A minibinder against an Imm1 family immunity protein

The site on this Imm1 family immunity protein from Prauserella poses a problem of mixed chemistry. Its strands carry aromatic rings among polar side chains, and acidic groups lie on both strands and loops. A binder has to cover the nonpolar surface without stranding charges that would otherwise be hydrated.

The target sequence is: MTATAPLLDHEDVLLAGADDAEQVIEQLAEHNRRRERDETGLCWWLQCQPGDEAPALLVGVRGEVGALQWFEGAHAVAPEQGANGDRVDYFTRWGHHNSVPPHVEVPLDTVHAAVREFASTGQQPTCVQWTETQL

The starting binder, 65 residues long, is: MKKKEIVEELIAILRKQGDSEEELERFRKRVKNADEMSDKEIRAILKGFFGPYAVFLWILLRKKQ

Folding the sequences together gives this model.
């Protein structure tokens, strides 16, 4: 039972600081367990500052893997050694579509590490090697 | 590039990614006067229709001019 709305009840999640990371990770796991289709994932947009141009970390979960992308200004980067060979469909809980490009999916532990670092620093996670992403 | 042209380029990208023609047409009609609308207005409408990724695409396309 929660006394306040969970952070992942928002499509755009504004993190207040490092203390939010474990709540996000727990909720990612809960939503991941409740997914009905193996071929699609669920995703959220995390920011530490408000605004459409503020840096954002896309995080997604799809079974044993998840997705990461980093957006800043007019640039997007994805994990250099991401595993998926083809585009994979991720949706927000509101049905908004993000077709992640090839090579974006990483192990869930990597998604969690990125969430912890981003929540703590507000900066592009260094636990991931990034490369320019395709549109 | 004019905002109406950016709207059409954005729609083409979203269609390629599998967004429905019905929702794309509803968005197009909602912003038919895009060149007279502020960026902030268009971004708010985009987010409601297609979520934050569409907003990123708008920002990217606006800067490619």
């Amino acid at each position: 039972m929660t006394a306040t709305a969970p952070l992942l009840d928002h499509e755009d999640v504004l993190l207040a600081g490092a203390d939010d990371a474990e709540q996000v990770i727990e909720q990612l796991a809960e939503h991941n367990r409740r997914r009905e289709r193996d071929e699609t994932g669920l995703c959220w947009w995390l920011q530490c500052q408000p605004g459409d141009e503020a840096p954002a970390l896309l995080v997604g979960v799809r079974g044993e893997v998840g997705a990461l992308q980093w957006f800043e200004g007019a640039h997007a980067v994805a994990p250099e050694q991401g595993a998926n060979g083809d585009r994979v469909d991720y949706f927000t809980r509101w049905g908004h579509h993000n077709s992640v490009p090839p090579h974006v999916e990483v192990p869930l532990d990597t998604v969690h590490a990125a969430v912890r670092e981003f929540a703590s620093t507000g900066q592009q996670p260094t636990c991931v090697q990034w490369t320019e992403t395709q549109l | 590039m004019k905002k109406k042209e950016i709207v059409e380029e954005l729609i083409a990208i979203l269609r390629k990614q599998g967004d429905s023609e019905e929702e794309l047409e509803r968005f197009r009609k909602r912003v038919k006067n895009a060149d007279e609308m502020s960026d902030k207005e268009i971004r708010a409408i985009l987010k409601g229709f297609f979520g934050p990724y569409a907003v990123f695409l708008w920002i990217l396309l606006r800067k490619k001019q």

All structures here are models, and every effect on binding is a prediction drawn from them.

At the start, the binder's fourth helix lies across target W45, F71 and A74. Its third helix offers R43 and K47 to the target's aspartates, while binder Q17 and D19 reach target H97. Each variant makes one replacement in the parent, meaning the best design so far, and is compared with it.

The predicted outcome for Q17->S, in the binder's first helix, is a wash. Glutamine makes a backbone hydrogen bond with target H97 and rests against S99, whereas the shorter serine only grazes that area. The glutamine's contacts appear dispensable, although small shifts along the fourth helix may compensate.

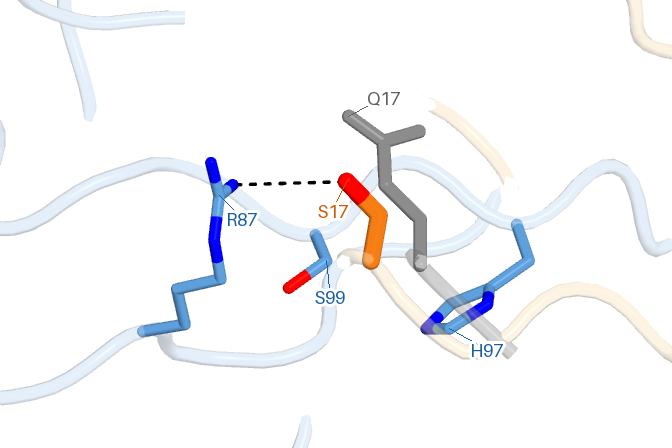
Q17->S near target R87, H97 and S99, with the old side chain gray, the new one orange and target residues blue. Throughout, dashed lines are the polar contacts of just the one model drawn; a bond that most other predictions lack is treated as absent in the text.

F56->T, in the fourth helix, yields a binder predicted to grip just as firmly as the parent. The ring lies against target F71, A74, H75 and A76, while threonine keeps only F71. Binder K63 also loses its salt bridge to target E53. The contacts do not explain why these losses cost so little.

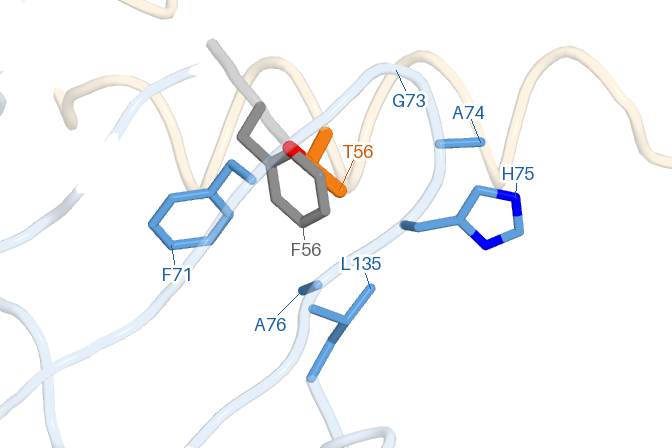
F56->T with target F71, A74, H75 and A76.

The Q17->Y variant seems, in the model, to bind about as strongly as the parent. Tyrosine preserves the backbone hydrogen bond with target H97 and the contact with S99, and extends to R87 and L135. Covering more surface here brings no evident reward.

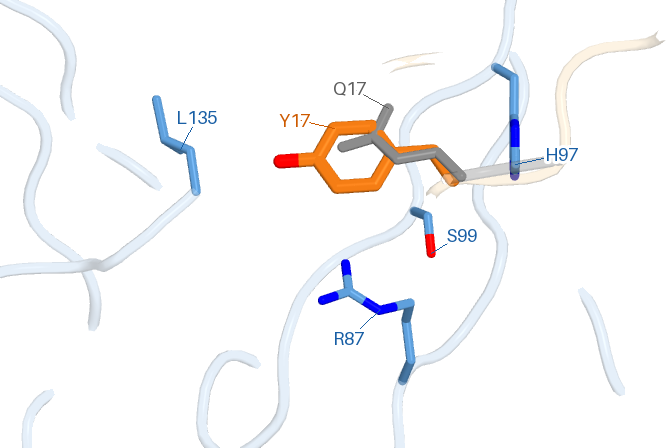
Q17->Y with target R87, H97, S99 and L135.

The I59->F variant, altered in the fourth helix, looks like neither a better nor a worse binder in the prediction. Isoleucine leans on target D52 and E53, and phenylalanine adds G73 and A74. Target E53 trades its salt bridge with binder K63 for one with R43, so gains and losses may cancel.

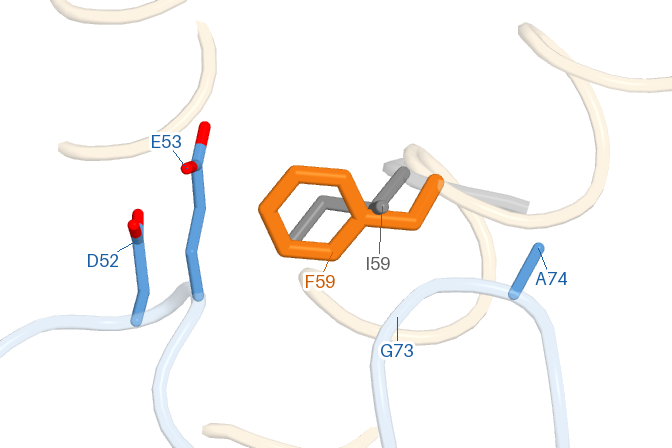
I59->F with target D52, E53, G73 and A74.

For G51->L, in the loop before the binder's fourth helix, the computed outcome is a large loss. The glycine lies just within reach of target E11 and H96, and the leucine variant cannot be placed reliably on the target. Glycine needs little room and permits backbone angles that other residues resist, and either property could matter in this turn.

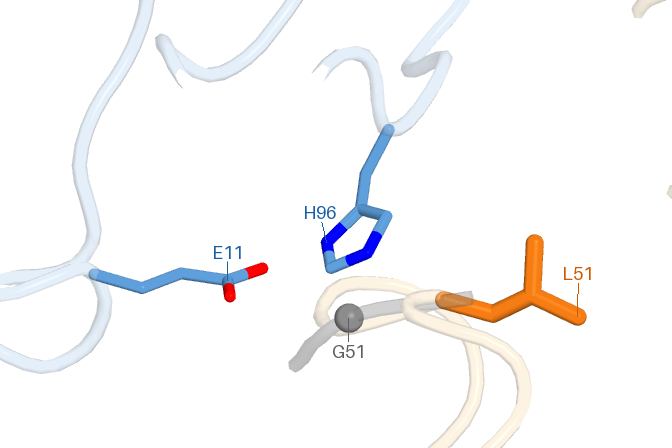
G51->L near target E11 and H96.

K47->Y, in the third helix, gives a binder expected to hold the target less firmly than the parent. Lysine forms salt bridges with target D12 and D52, which a neutral tyrosine cannot do. Losing that charge is a plausible cause, but the variant's position on the target is too uncertain to read new contacts from it.

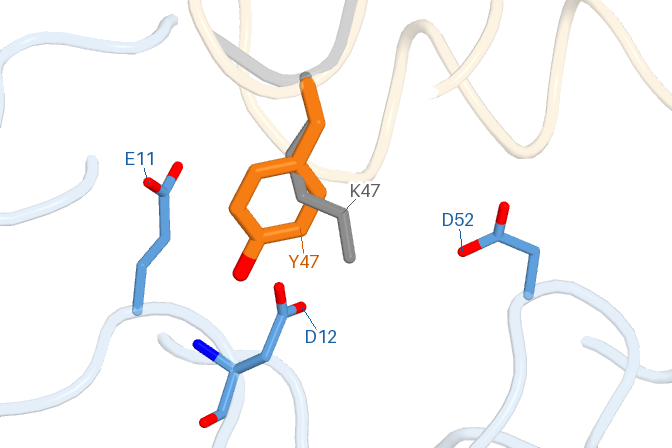
K47->Y, with the variant laid onto the parent's pose, near target E11, D12 and D52.

The Q17->F variant is predicted to bind about as strongly as the parent. Like tyrosine, phenylalanine meets target R87, S99 and L135, but the backbone hydrogen bond with H97 is gone. The similar outcomes suggest that this bond contributes little.

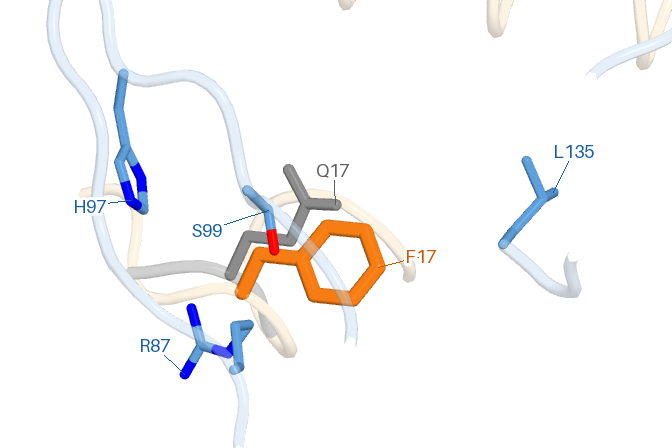
Q17->F with target R87, H97, S99 and L135.

The F50->L variant, changed in the third helix, looks like a better binder in the model. Phenylalanine only brushes target H96, and leucine does the same to H96 and H97. Elsewhere, binder D19 settles against target H97, and binder Q17 leaves H97 and S99 for R87 and a hydrogen bond to the L135 backbone. The benefit may be indirect, with a smaller nonpolar side chain letting the helices seat differently. L50 is carried forward.

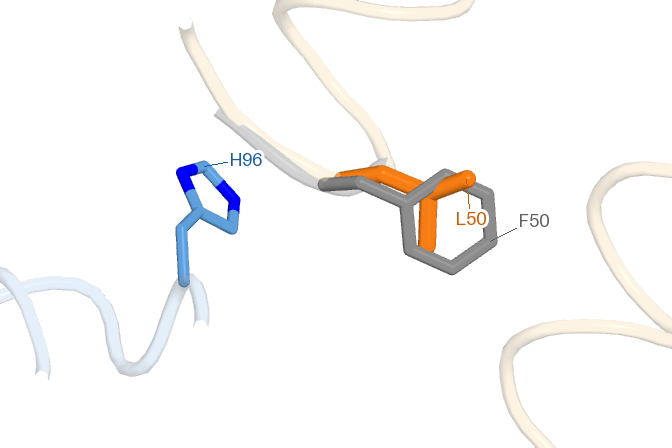
F50->L beside target H96.

Against this new parent, the predicted result of K63->N in the fourth helix is a wash. Lysine's salt bridge with target E53 gives way to asparagine's contacts with G73 and A74. Binder D39 also comes near the like-charged E53, and binder G48 loses a backbone hydrogen bond with target H96. The bridge seems expendable, perhaps because water competes well for charges at the end of a helix.

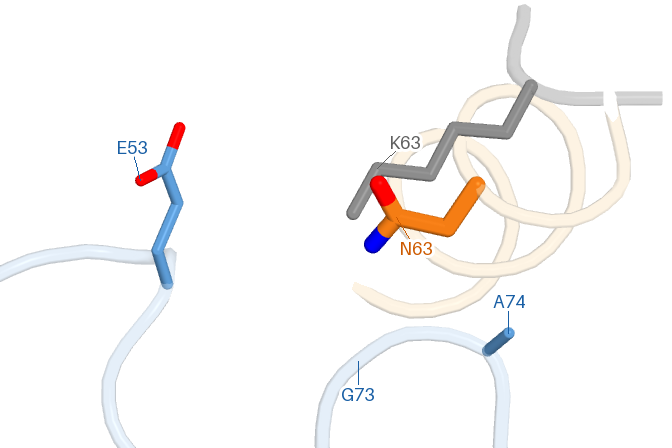
K63->N with target E53, G73 and A74.

L50->H yields a binder modelled to grip far less firmly than the parent. Both side chains make only glancing contact with target H96 and H97, but binder K47 loses its salt bridge to target D52, and binder D19 no longer nestles against H97. Since phenylalanine and leucine both fare better, a polar ring may disturb nonpolar packing that positions these other residues.

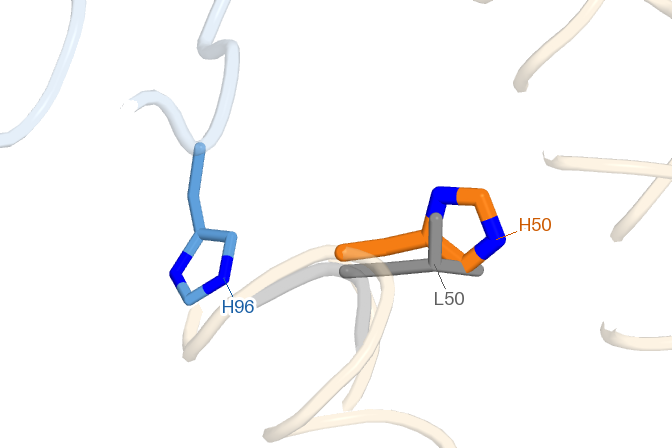
L50->H beside target H96.

P52->S, at the start of the fourth helix, seems to make the binder hold more strongly in the prediction. Proline rests on target E11, D12 and W45. Serine keeps W45 and forms a hydrogen bond with D12. Proline has no donor to offer a carboxylate, so supplying one is a likely source of the gain. S52 joins L50 in the parent.

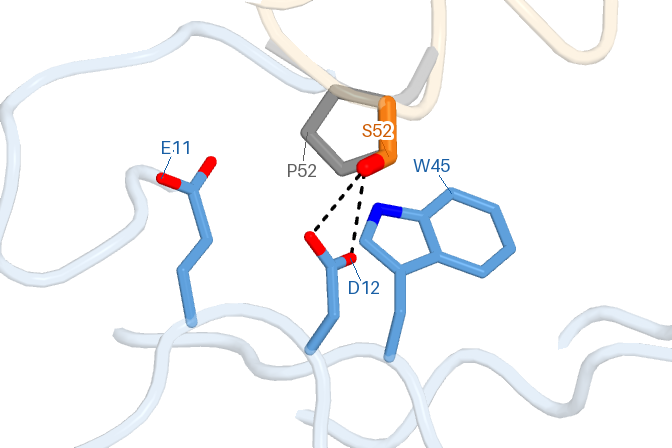
P52->S with target E11, D12 and W45.

The F56->R variant looks neither better nor worse than this parent in computed binding. The phenylalanine now sits among target W45, D52, A56 and F71. Arginine retains all but A56 and hydrogen-bonds to target Q47 and the backbone of D52 and A54, while binder R43 gains a salt bridge to target E53. These polar bonds may repay the cost of taking a charge out of water.

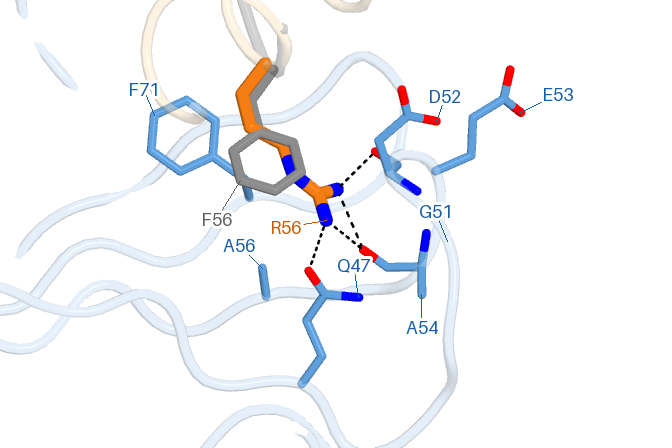
F56->R with target Q47, D52, A54, A56 and F71.

For L60->F, further along the fourth helix, the expected outcome is a draw. Leucine touches target A74, whereas phenylalanine reaches L135 instead. This looks like an even exchange of one nonpolar contact for another.

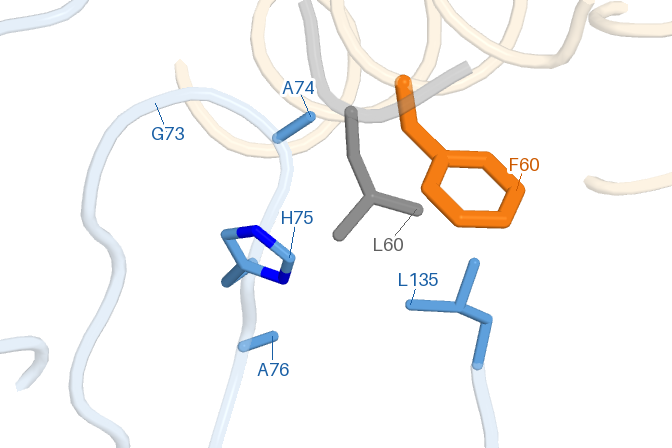
L60->F with target A74 and L135.

L60->K gives a binder predicted to grip as firmly as the parent. Lysine keeps leucine's contact with target A74, adds a hydrogen bond to its backbone and reaches L135, while binder K63 slips off A74. Tolerance of both a ring and a charge suggests that position 60 is partly exposed.

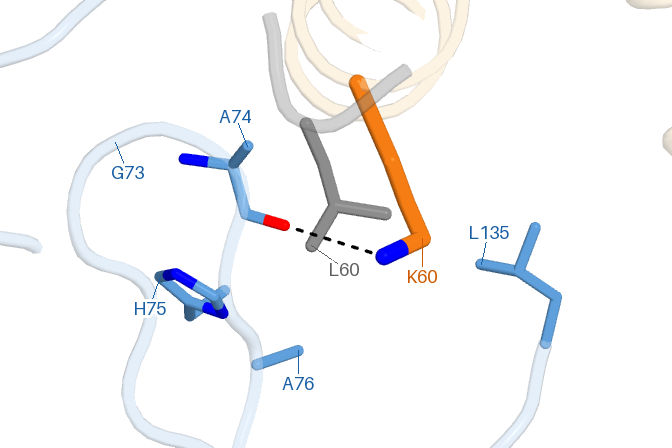
L60->K with target A74 and L135.

The F56->Q variant appears in the model to bind less strongly than the parent. Glutamine still touches target W45 and F71 and hydrogen-bonds to the D52 backbone, but gives up the ring's close fit against D52 and A56. Binder Y53 also loses contact with target F71. Glutamine may replace too little of the ring's packing, without arginine's richer hydrogen bonding to make up for it.

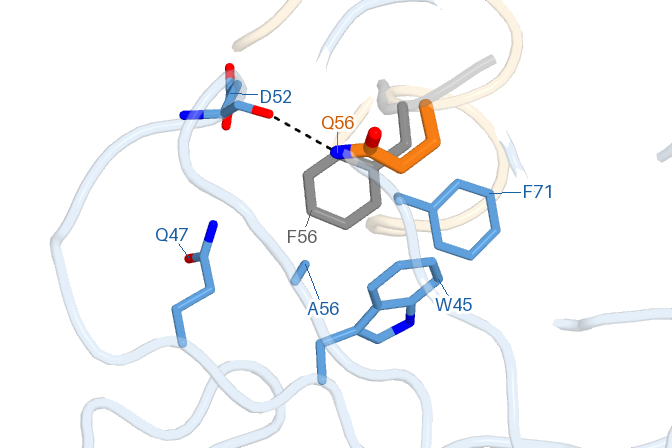
F56->Q with target W45, Q47, D52, A56 and F71.

The Q17->N variant looks level with the parent in predicted binding. Glutamine here lies against target R87 and S99. Asparagine keeps S99 and hydrogen-bonds to R87 and the L135 backbone. New hydrogen bonds need not help, since an amide gives up bonds to water to make them.

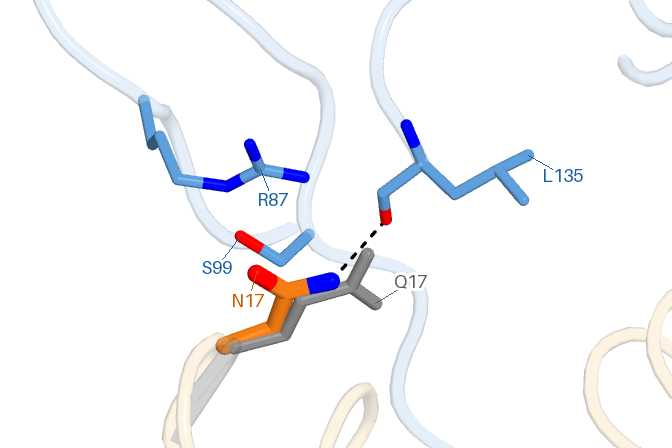
Q17->N with target R87, S99 and L135.

The computed outcome for Y53->G, in the fourth helix, is a gain. Tyrosine presses against target W45, F71 and N98, whereas glycine scarcely reaches W45 and N98. Meanwhile binder L60 gains target F71, and binder Q17 moves from R87 to L135. Glycine usually destabilizes a helix, so the result suggests that the bulky ring was keeping its neighbors from a better fit. G53 is carried forward alongside L50 and S52.

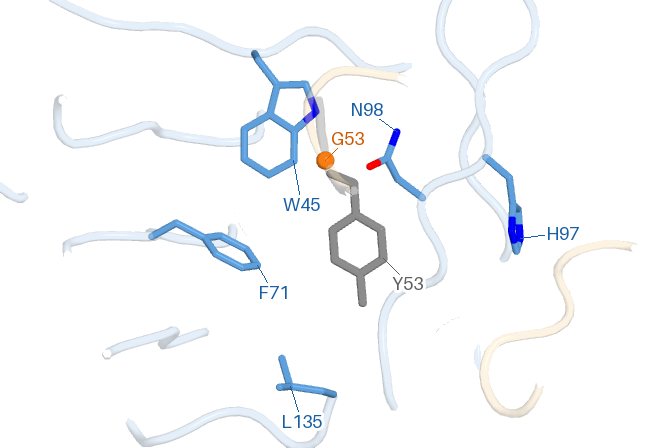
Y53->G with target W45, F71 and N98.

F56->L produces a binder expected to grip far less firmly than the new parent. The ring now contacts target W45, Q47, D52, A56 and F71, and leucine keeps only W45 and F71. Binder I59, L60 and K63 lose their contacts with target E53, A76 and G73, respectively. Hydrophobicity alone seems insufficient in this arrangement, where the ring's reach may steady the rest of the helix.

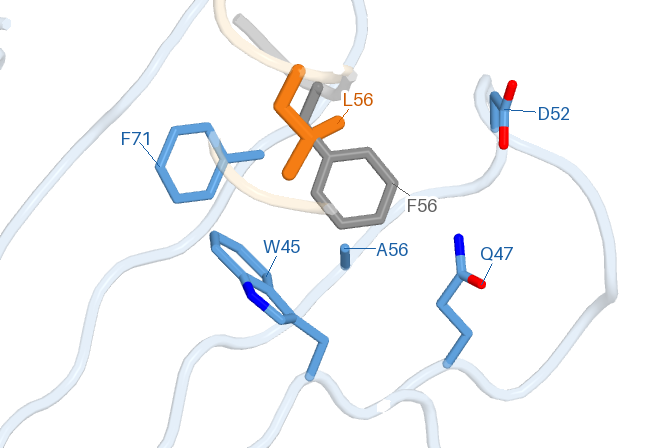
F56->L with target W45, Q47, D52, A56 and F71.

The F56->I variant is predicted to bind less strongly than the parent. Isoleucine likewise retains only target W45 and F71. Binder L60 shifts from target F71 to L135, which binder I13 and Q17 both leave. The contacts do not explain why leucine costs more. Threonine, smaller still, is tolerated in the starting design, where the ring lies differently, so the demands on position 56 seem to depend on the surrounding design.

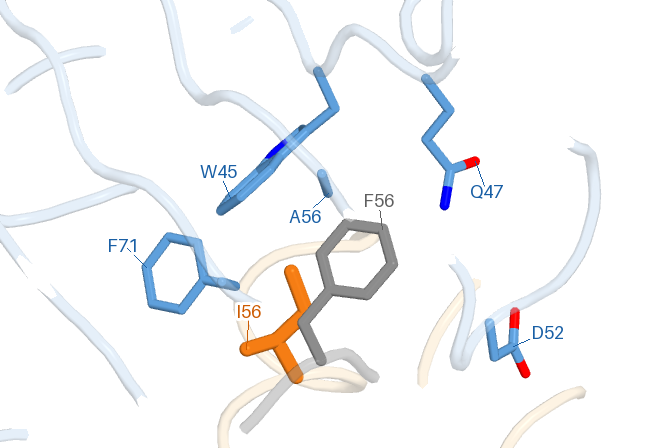
F56->I with target W45, Q47, D52, A56 and F71.

The best design overall combines F50->L, P52->S and Y53->G. It is predicted to bind far better than the start, and its interface is modelled with confidence.

Its sequence is: MKKKEIVEELIAILRKQGDSEEELERFRKRVKNADEMSDKEIRAILKGFLGSGAVFLWILLRKKQ

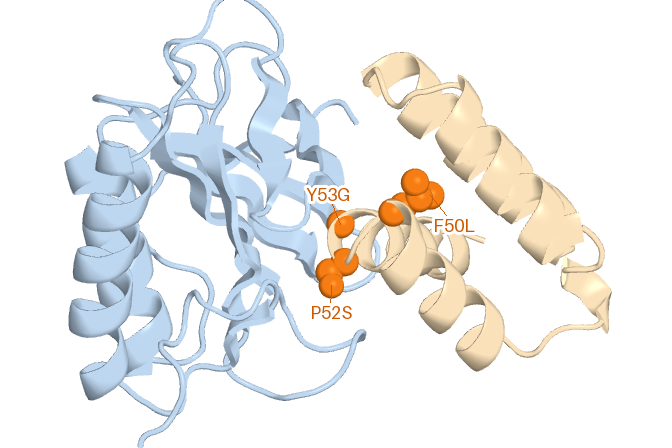
The final complex, with the target pale blue, the binder pale orange and side chains that differ from the start as orange spheres.

The predictions favor a binder whose fourth helix carries most of the interface. Position 52 does well with a small hydrogen-bond donor that serves target D12 while touching W45, and position 53 does better with glycine than with a bulky tyrosine. Position 56 then suits a phenylalanine spanning target W45, Q47, D52, A56 and F71. Arginine matches it in a parent that still has Y53, but glutamine, isoleucine and especially leucine fall short where tested. Binder V55 and I59 lie against the target's acidic loop at D52 and E53, and L60 covers target F71 and A74 through A76.

Around this core, the models favor leucine at binder position 50 and glycine at 51. Binder R43 and K63 supply positive charge to the acidic loop, though the K63 bridge appears optional, and binder D19 hydrogen-bonds to target H97. K47 is worth keeping over tyrosine, even though its salt bridges are not among the final contacts. Binder positions 17, 59, 60 and 63 accept the alternatives tried without predicted benefit. The main things to avoid are a polar ring at 50, bulk in the turn at 51, and a smaller aliphatic side chain at 56 once the neighboring tyrosine is gone.